# Side-chain substitutions in a minibinder against a VapC toxin

The starting design was an 83-residue minibinder that laid two helices and their connecting loop against a largely helical surface of its target, a type II toxin-antitoxin VapC family toxin from Methanobrevibacter. All structures and changes in binding described here were computed, not measured.

Target: MKYFLDTTFIVALFVSNDQWHSQSLKVYNRIKNHELVISNLVIAETVTVLKNKLKTKDISEIYNNLGNIFRVIDDNLIFDEAMDIFTKYDSTISFFDAMYVAVSKKEGINEIVSFDSDFDKIDGIVRVH

Starting design: MTREEAEEIKPALSFLFGGPPELQRTIFKVYESDFEDMTVEEQEIFLEVFEKQYEEYKEETGERSEEGEKQLRRLRELLRERQ

Computed backbone of the complex, before any changes:
Amino acid sequence: MKYFLDTTFIVALFVSNDQWHSQSLKVYNRIKNHELVISNLVIAETVTVLKNKLKTKDISEIYNNLGNIFRVIDDNLIFDEAMDIFTKYDSTISFFDAMYVAVSKKEGINEIVSFDSDFDKIDGIVRVH
Amino acid sequence: MTREEAEEIKPALSFLFGGPPELQRTIFKVYESDFEDMTVEEQEIFLEVFEKQYEEYKEETGERSEEGEKQLRRLRELLRERQ
């Protein structure tokens, strides 16, 4: 089975005082023997979020290891599909979340690991949390 | 870190010691960075919790974590340098 991991999950894994830190490790342990996937946009969003939470050296360490821990997939040709999803849900999810849904569907991934409940309303997606 | 906060991180440690080495190594680097910013008293509490949870992990699973043991040695070294 394949799981797409969004930025909320990745941040929770690495930030010890994140409200979801322990839960993220519990979830990770449950899914660890499956294919765990992130996109280039998750990496960019993660680094951006972490600038307010961690020292630069720690952000750099995380950045250097994400591709060793998780499979990174390419999302640079998914904007039209993401815009269709964004429009379908009347801008009630972020465009970043629409990108994550679009790339997941393109890759045949139905499970998004996330602490963002906005994914719960998305047809064909099961949120894992 | 208060003792209460350290006790809240215990479940994370139990899941983490069983994780793959690269995940452990990356998270432990962040823990080490946090540890360096703690007071000596906070460092003592965190190390006590870390050691206790690792001993419980070994006892419950019968397994060892190479990365967990490296982290313990590193944290002990850092604390000794403060004393």

On the binder's first helix, Ala12, Phe15 and Leu16 rested along the target stretch from Ser22 to Asn29. On its second, Leu23, Thr26, Ile27 and Val30 covered a hydrophobic patch formed by target Phe14, Tyr28, Ile62 and Ile69. Further along, binder Tyr31, Ser33 and Asp34 made hydrogen bonds, while Glu36 and Asp37 paired with target lysines.

Each trial was built on the best design so far, called the reference. Substituted positions always belong to the binder.

## Trial 1

The variant with glutamate in place of Ala12 and aspartate in place of Leu16 was compared with the starting design, and its predicted binding was judged worse. Ala12 had touched target Ser22 and Leu16 target Leu25, but neither acid found a steady partner. Binder Phe15 also lost its contacts, while Ile9, Leu13 and Phe17 gained some. The first helix had apparently shifted, perhaps to keep charge off a nonpolar surface.

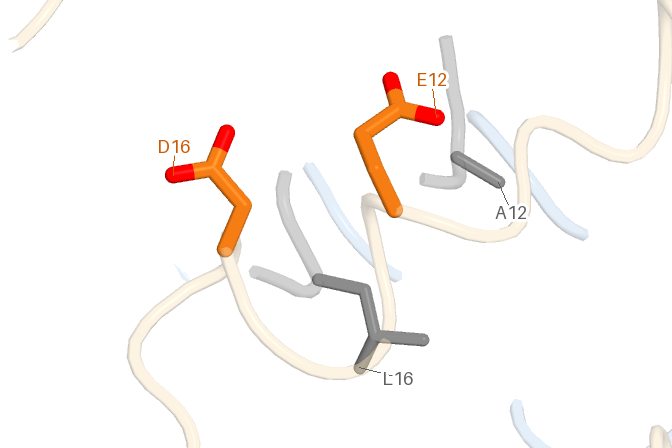
Glutamate 12 and aspartate 16, with the old binder laid onto the new pose, old side chains gray and new ones orange; target residues, blue in the close-ups, are too distant to be drawn here. The close-ups each come from a single predicted structure, whose polar contacts are dashed; a bond that most other predictions lack is treated as absent in the text.

## Trial 2

I'd call lysine in place of Val30, with tyrosine in place of Asp34, a heavy loser for predicted binding. Val30 had packed against target Ile62, and Asp34 had hydrogen-bonded to target Ser16. The variant could not be placed reliably, so a buried charge and a crowded polar site were only possible explanations.

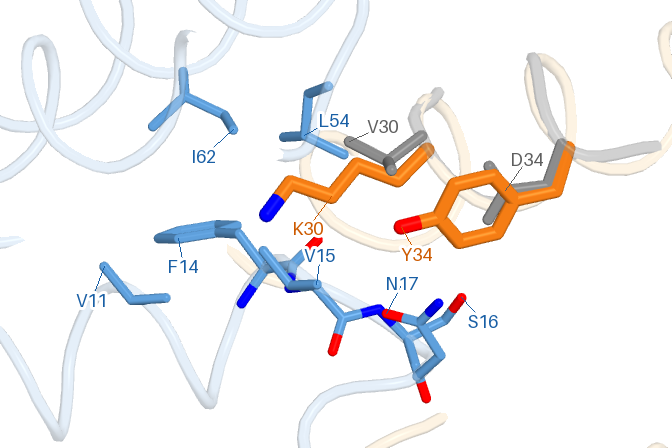
Lysine 30 and tyrosine 34 laid onto the earlier pose, near target Phe14, Ser16, Leu54 and Ile62.

## Trial 3

With glutamate in place of Pro20 and lysine in place of Glu63, modelled recognition of the target was better. Pro20, in the loop, had leaned on target Tyr28, whereas Glu20 hydrogen-bonded to it through the backbone. Binder Thr26 also gained a hydrogen bond to target Asn65. Removing proline frees a backbone NH and loosens a loop, which may have helped. Position 63 had no steady target contact either way, though an indirect effect remained possible. Both substitutions entered the reference.

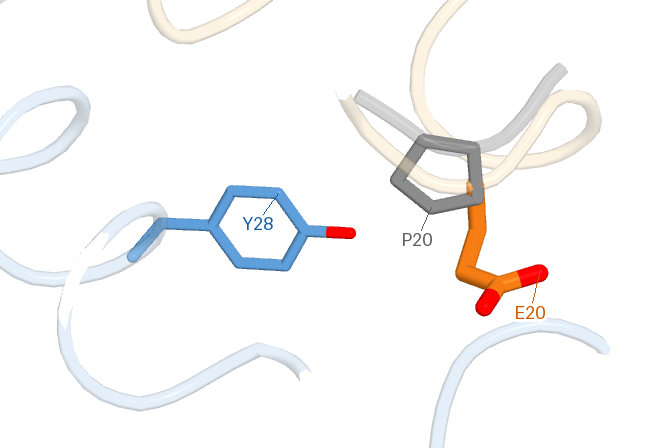
Glutamate in place of Pro20, beside target Tyr28.

## Trial 4

Lysine in place of Leu23 and alanine in place of Ser33 made for a far worse predicted binder. Leu23 had sat among target Phe14, Tyr28 and Ile69, and Ser33 had hydrogen-bonded to target Asp58. No dependable pose emerged. Lysine plausibly suited that greasy site poorly, but the missing hydroxyl could also have mattered.

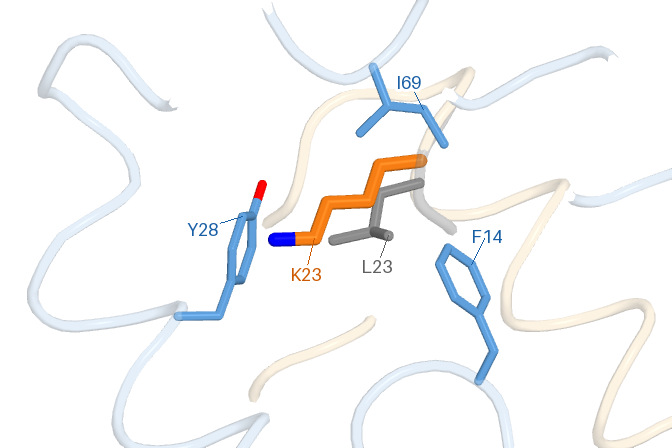
Lysine 23 laid onto the earlier pose, among target Phe14, Tyr28 and Ile69.

## Trial 5

With glycine in place of Leu23 and lysine in place of Ser33, binding was expected to be much poorer. The binding mode was again uncertain. Glycine would leave the hydrophobic site empty and weaken the helix, and a lysine within reach of target Asp58 was apparently no compensation.

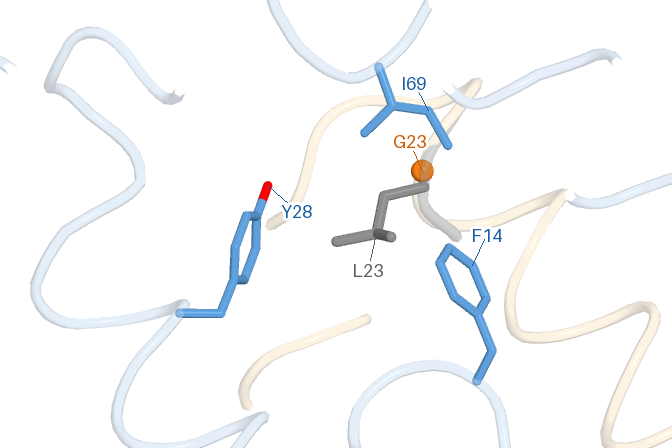
Glycine 23 laid onto the earlier pose, facing target Phe14, Tyr28 and Ile69.

## Trial 6

Carrying isoleucine in place of Leu23 and lysine in place of Thr26, the binder was predicted to underperform the reference badly. Thr26 had packed against target Phe14 and Ile62 besides bonding to Asn65, and the variant had no trustworthy pose. Isoleucine keeps leucine's greasiness but branches closer to the backbone, so shape may have mattered. The charge at 26 could equally have been responsible.

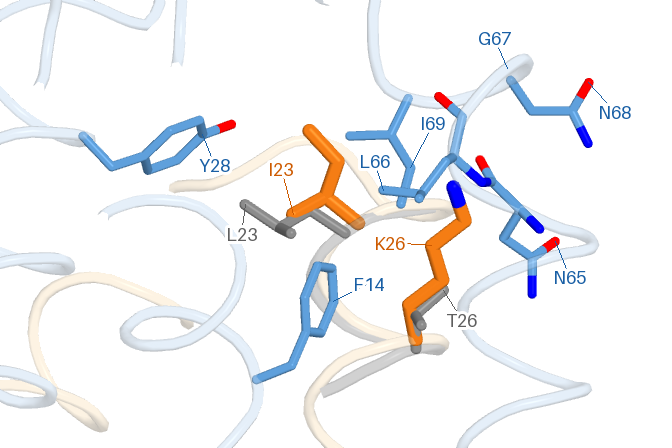
Isoleucine 23 and lysine 26 laid onto the earlier pose, near target Phe14, Tyr28, Asn65 and Ile69.

## Trial 7

The variant with lysine in place of Ile27 and histidine in place of Tyr31 was judged far worse in predicted binding. Ile27 had rested on target Phe14, while Tyr31 had packed against target Ser16 and His21 and hydrogen-bonded to the latter. With no convincing pose, I could only suspect that lysine disrupted the nonpolar contact or that histidine lacked tyrosine's reach.

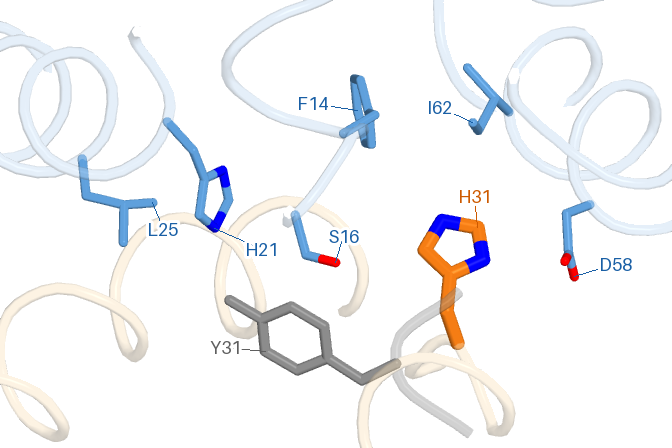
Histidine in place of Tyr31, near target Phe14, Ser16 and His21.

## Trial 8

I'd call phenylalanine in place of Leu16, with tryptophan in place of Asp37, a large loss for computed binding. Phe16 kept leucine's contact with target Leu25 and added Tyr28, but binder Phe15 lost Leu25. Trp37 merely lay against target Lys55, where aspartate had formed a salt bridge, and the bridge from binder Glu36 to target Lys57 also went. The extra aromatic surface seemingly could not repay these losses.

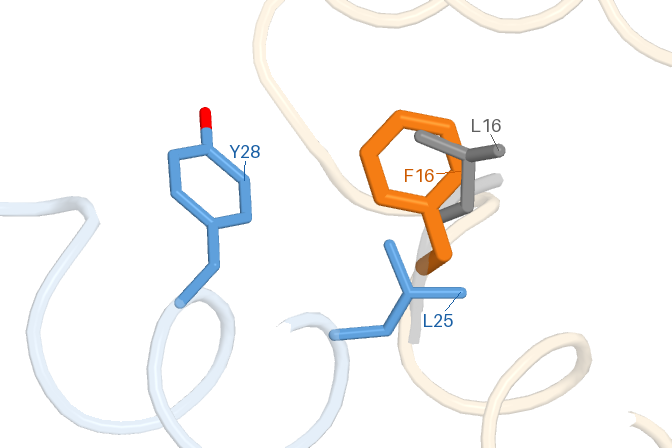
Phenylalanine in place of Leu16, with target Leu25 and Tyr28.

## Trial 9

With methionine in place of Ala12 and leucine in place of Phe15, predicted recognition of the target was poorer. Met12 added target Lys26 to alanine's contacts with Ser22 and Leu25. Leu15 kept target Lys26 and Asn29 but no longer reached Leu25. The broad ring may have covered this surface better, or methionine may have crowded the helix.

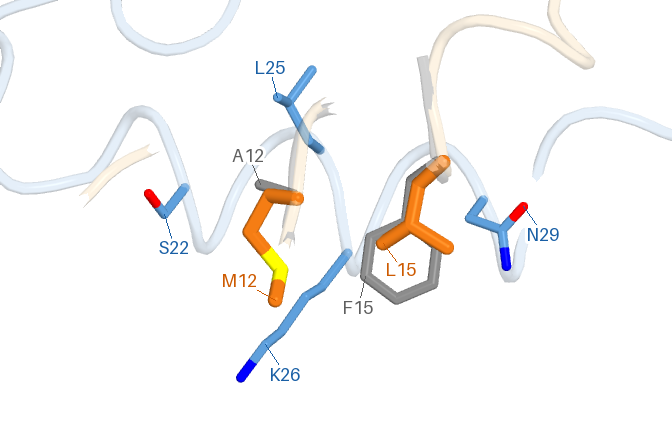
Methionine 12 and leucine 15, beside target Ser22, Leu25, Lys26 and Asn29.

## Trial 10

Histidine in place of Phe15 and phenylalanine in place of Leu16 made for a worse binder in the model. His15 held only target Asn29, giving up Leu25 and Lys26, as might suit a smaller, more polar ring. Phe16 again touched target Leu25 and Tyr28, and binder Ala12 and Glu22 picked up target Lys26 and Ile69, respectively. Since this loss was milder than in trial 8, Trp37 probably contributed there.

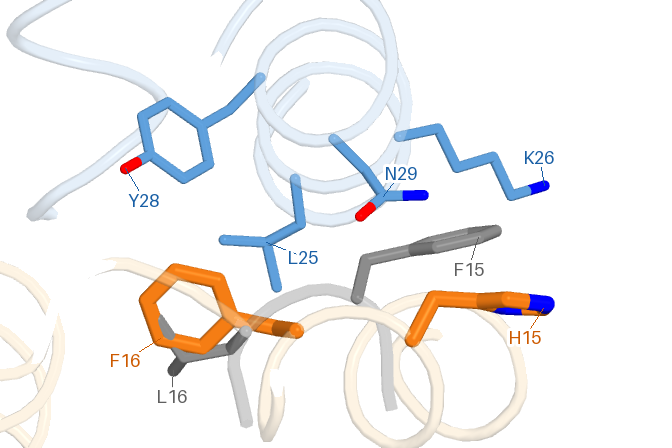
Histidine 15 and phenylalanine 16, against target Leu25, Lys26, Tyr28 and Asn29.

## Trial 11

With arginine in place of Lys29 and glutamate in place of Asp37, binding was expected to be comparable, and the reference stayed. Lys29 had packed against target Glu61, whereas Arg29 only grazed it and Asp58. Glu37 kept the salt bridge to target Lys55 and added packing. Binder Val30 lost target Ile62 and binder Glu36 lost target Lys57, but preserving both charges was apparently enough.

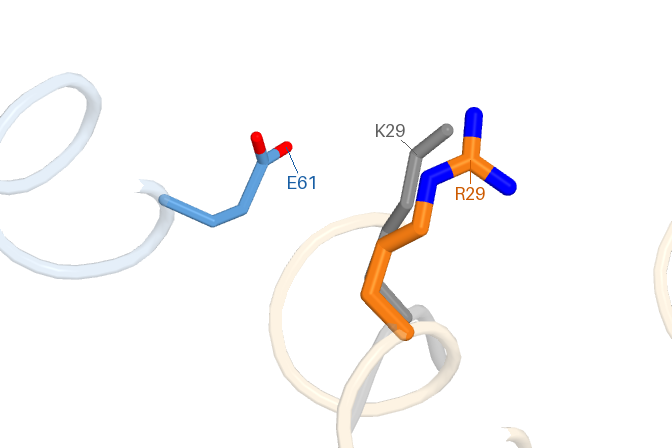
Arginine in place of Lys29, near target Glu61.

## Trial 12

With aspartate in place of Glu8 and valine in place of Ala12, the binder was predicted to underperform the reference. A backbone-mediated hydrogen bond between Glu8 and target Ser22 faded to a glancing contact. Val12 added target Lys26 and binder Glu22 reached target Ile69, but binder Leu16 lost target Leu25. Both new residues favor helices less than the old ones, which may have unsettled this segment.

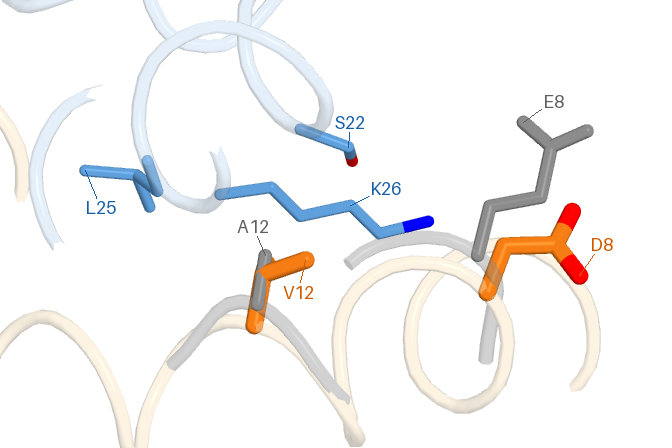
Aspartate 8 and valine 12, near target Ser22, Leu25 and Lys26.

## Trial 13

The variant with phenylalanine in place of Gly19 and methionine in place of Val30 was judged better in predicted binding. Gly19, in the loop, had only brushed target Tyr28 and Lys32, whereas Phe19 packed against Leu25, Tyr28 and Asn29. Val30 had most recently touched target Leu54 and Ile62; Met30 reached Phe14, Asp58, Glu61 and Ile62.

Binder Ala12 gained target Lys26, while binder Phe15 lost target Leu25 and both hydrogen bonds from trial 3 disappeared. The added nonpolar coverage probably outweighed those losses. Both substitutions were carried forward.

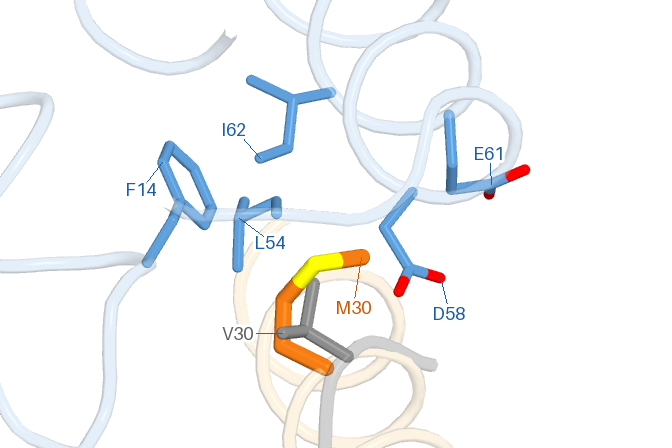
Methionine in place of Val30, among target Phe14, Leu54, Asp58, Glu61 and Ile62.

## Trial 14

I'd call tyrosine in place of Phe15, with valine in place of Met30, neutral for predicted binding, so neither was kept. Tyr15 matched phenylalanine's contacts with target Lys26 and Asn29. Val30 touched only target Ile62, but binder Thr26 and Glu36 recovered their bonds to target Asn65 and Lys57. This hinted that Phe19 had mattered more than Met30, although Tyr15 could have masked a loss.

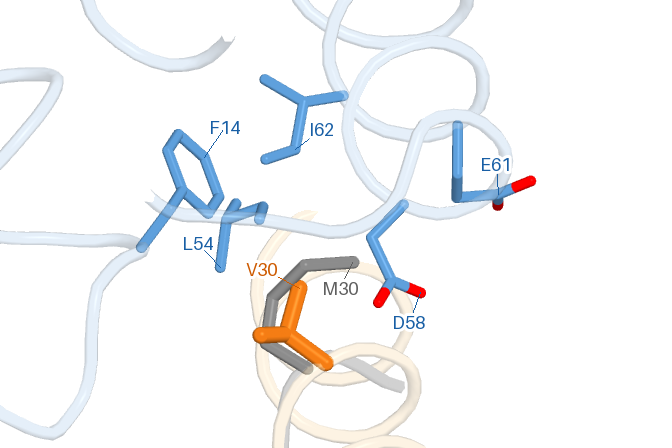
Valine in place of Met30, near target Phe14, Leu54, Asp58, Glu61 and Ile62.

## Trial 15

With phenylalanine in place of Ile27 and lysine in place of Tyr31, modelled recognition was far poorer. No reliable pose was found. Phenylalanine may have been too bulky against target Phe14, and lysine lacked the ring and hydroxyl that tyrosine had offered target Ser16 and His21.

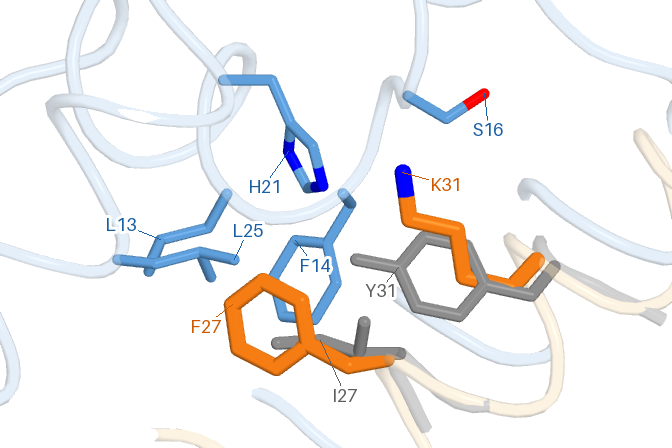
Phenylalanine 27 and lysine 31 laid onto the earlier pose, near target Phe14, Ser16 and His21.

## Trial 16

Arginine in place of Lys10 and lysine in place of Pro11 made for a better predicted binder. Neither old residue had a steady target contact, and of the new ones only Lys11 skimmed target Ser22, so direct contacts explained little. Elsewhere, binder Glu8 and Glu20 hydrogen-bonded to target Ser22 and Tyr28, respectively, Phe15 regained target Leu25, and Ala12 lost target Lys26. Removing a proline may have let the first helix settle better. Both substitutions joined the reference.

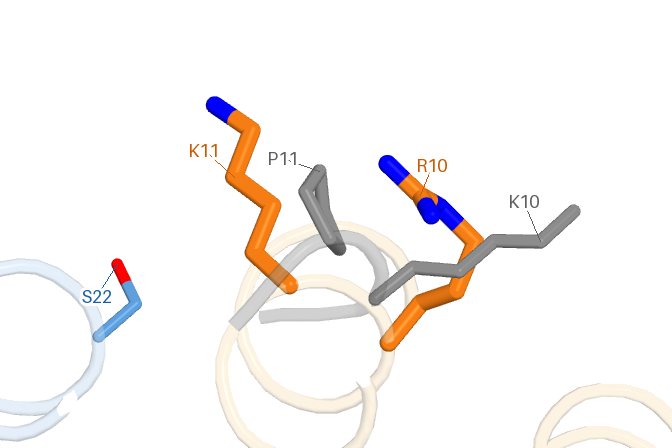
Arginine 10 and lysine 11, near target Ser22.

## Trial 17

With proline in place of Ala12 and aspartate in place of Ile27, binding was expected to be much poorer. Ala12 had rested on target Ser22 and Ile27 on target Phe14, and the variant could not be positioned with confidence. Either a distorted helix or a buried carboxylate could have accounted for it.

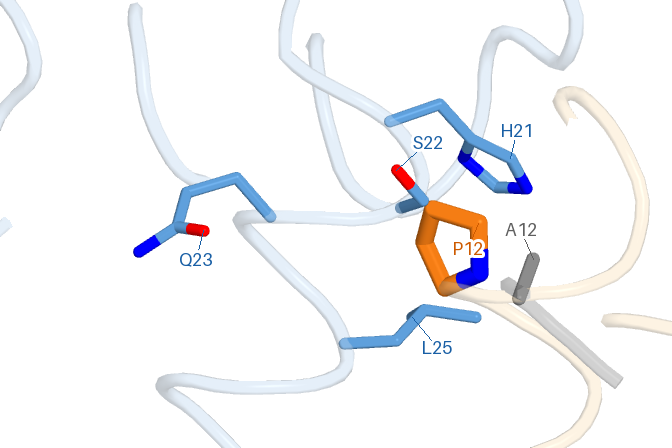
Proline 12 laid onto the earlier pose, near target His21, Ser22, Gln23 and Leu25.

## The resulting design and the target's preferences

The best design came from trial 16 and carried Arg10, Lys11, Phe19, Glu20, Met30 and Lys63. Its interface was modelled with confidence, and its predicted binding was far better than the starting design's.

Final design: MTREEAEEIRKALSFLFGFEPELQRTIFKMYESDFEDMTVEEQEIFLEVFEKQYEEYKEETGKRSEEGEKQLRRLRELLRERQ

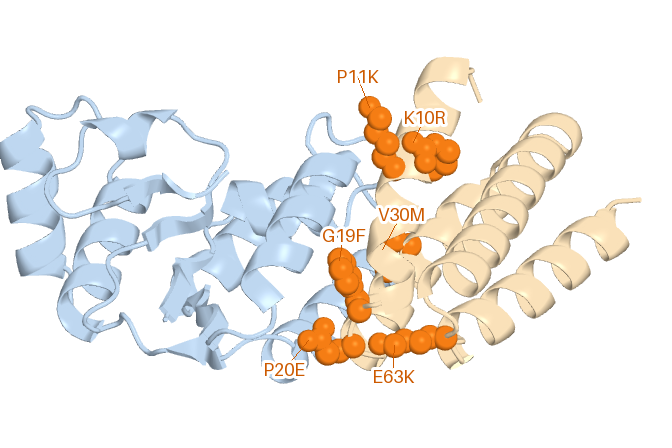
The whole final complex, with the target pale blue, the binder pale orange and side chains that differ from the start as orange spheres.

Substitutions came in pairs, so single-position preferences remained inferences. The predictions favored keeping binder Leu23, Thr26 and Ile27 over the hydrophobic patch around target Phe14, with methionine or valine at 30. They also favored aromatic rings at binder positions 15 and 19 along target Leu25 to Asn29, alongside a small Ala12 and Leu16.

Among polar contacts, the favored designs kept binder Tyr31 against target His21, Ser33 against Asp58 and Asp34 against Ser16. They also had a basic residue at 29 facing target Glu61 and an acid at 37 facing target Lys55.

The predictions argued against charge at binder positions 23, 26, 27 and 30, extra bulk at 12 or 16, and loss of the acid at 37. They leaned away from proline at 11, 12 and 20 as well. Extra contacts alone were a poor guide, since several variants gained some and were still predicted to bind worse.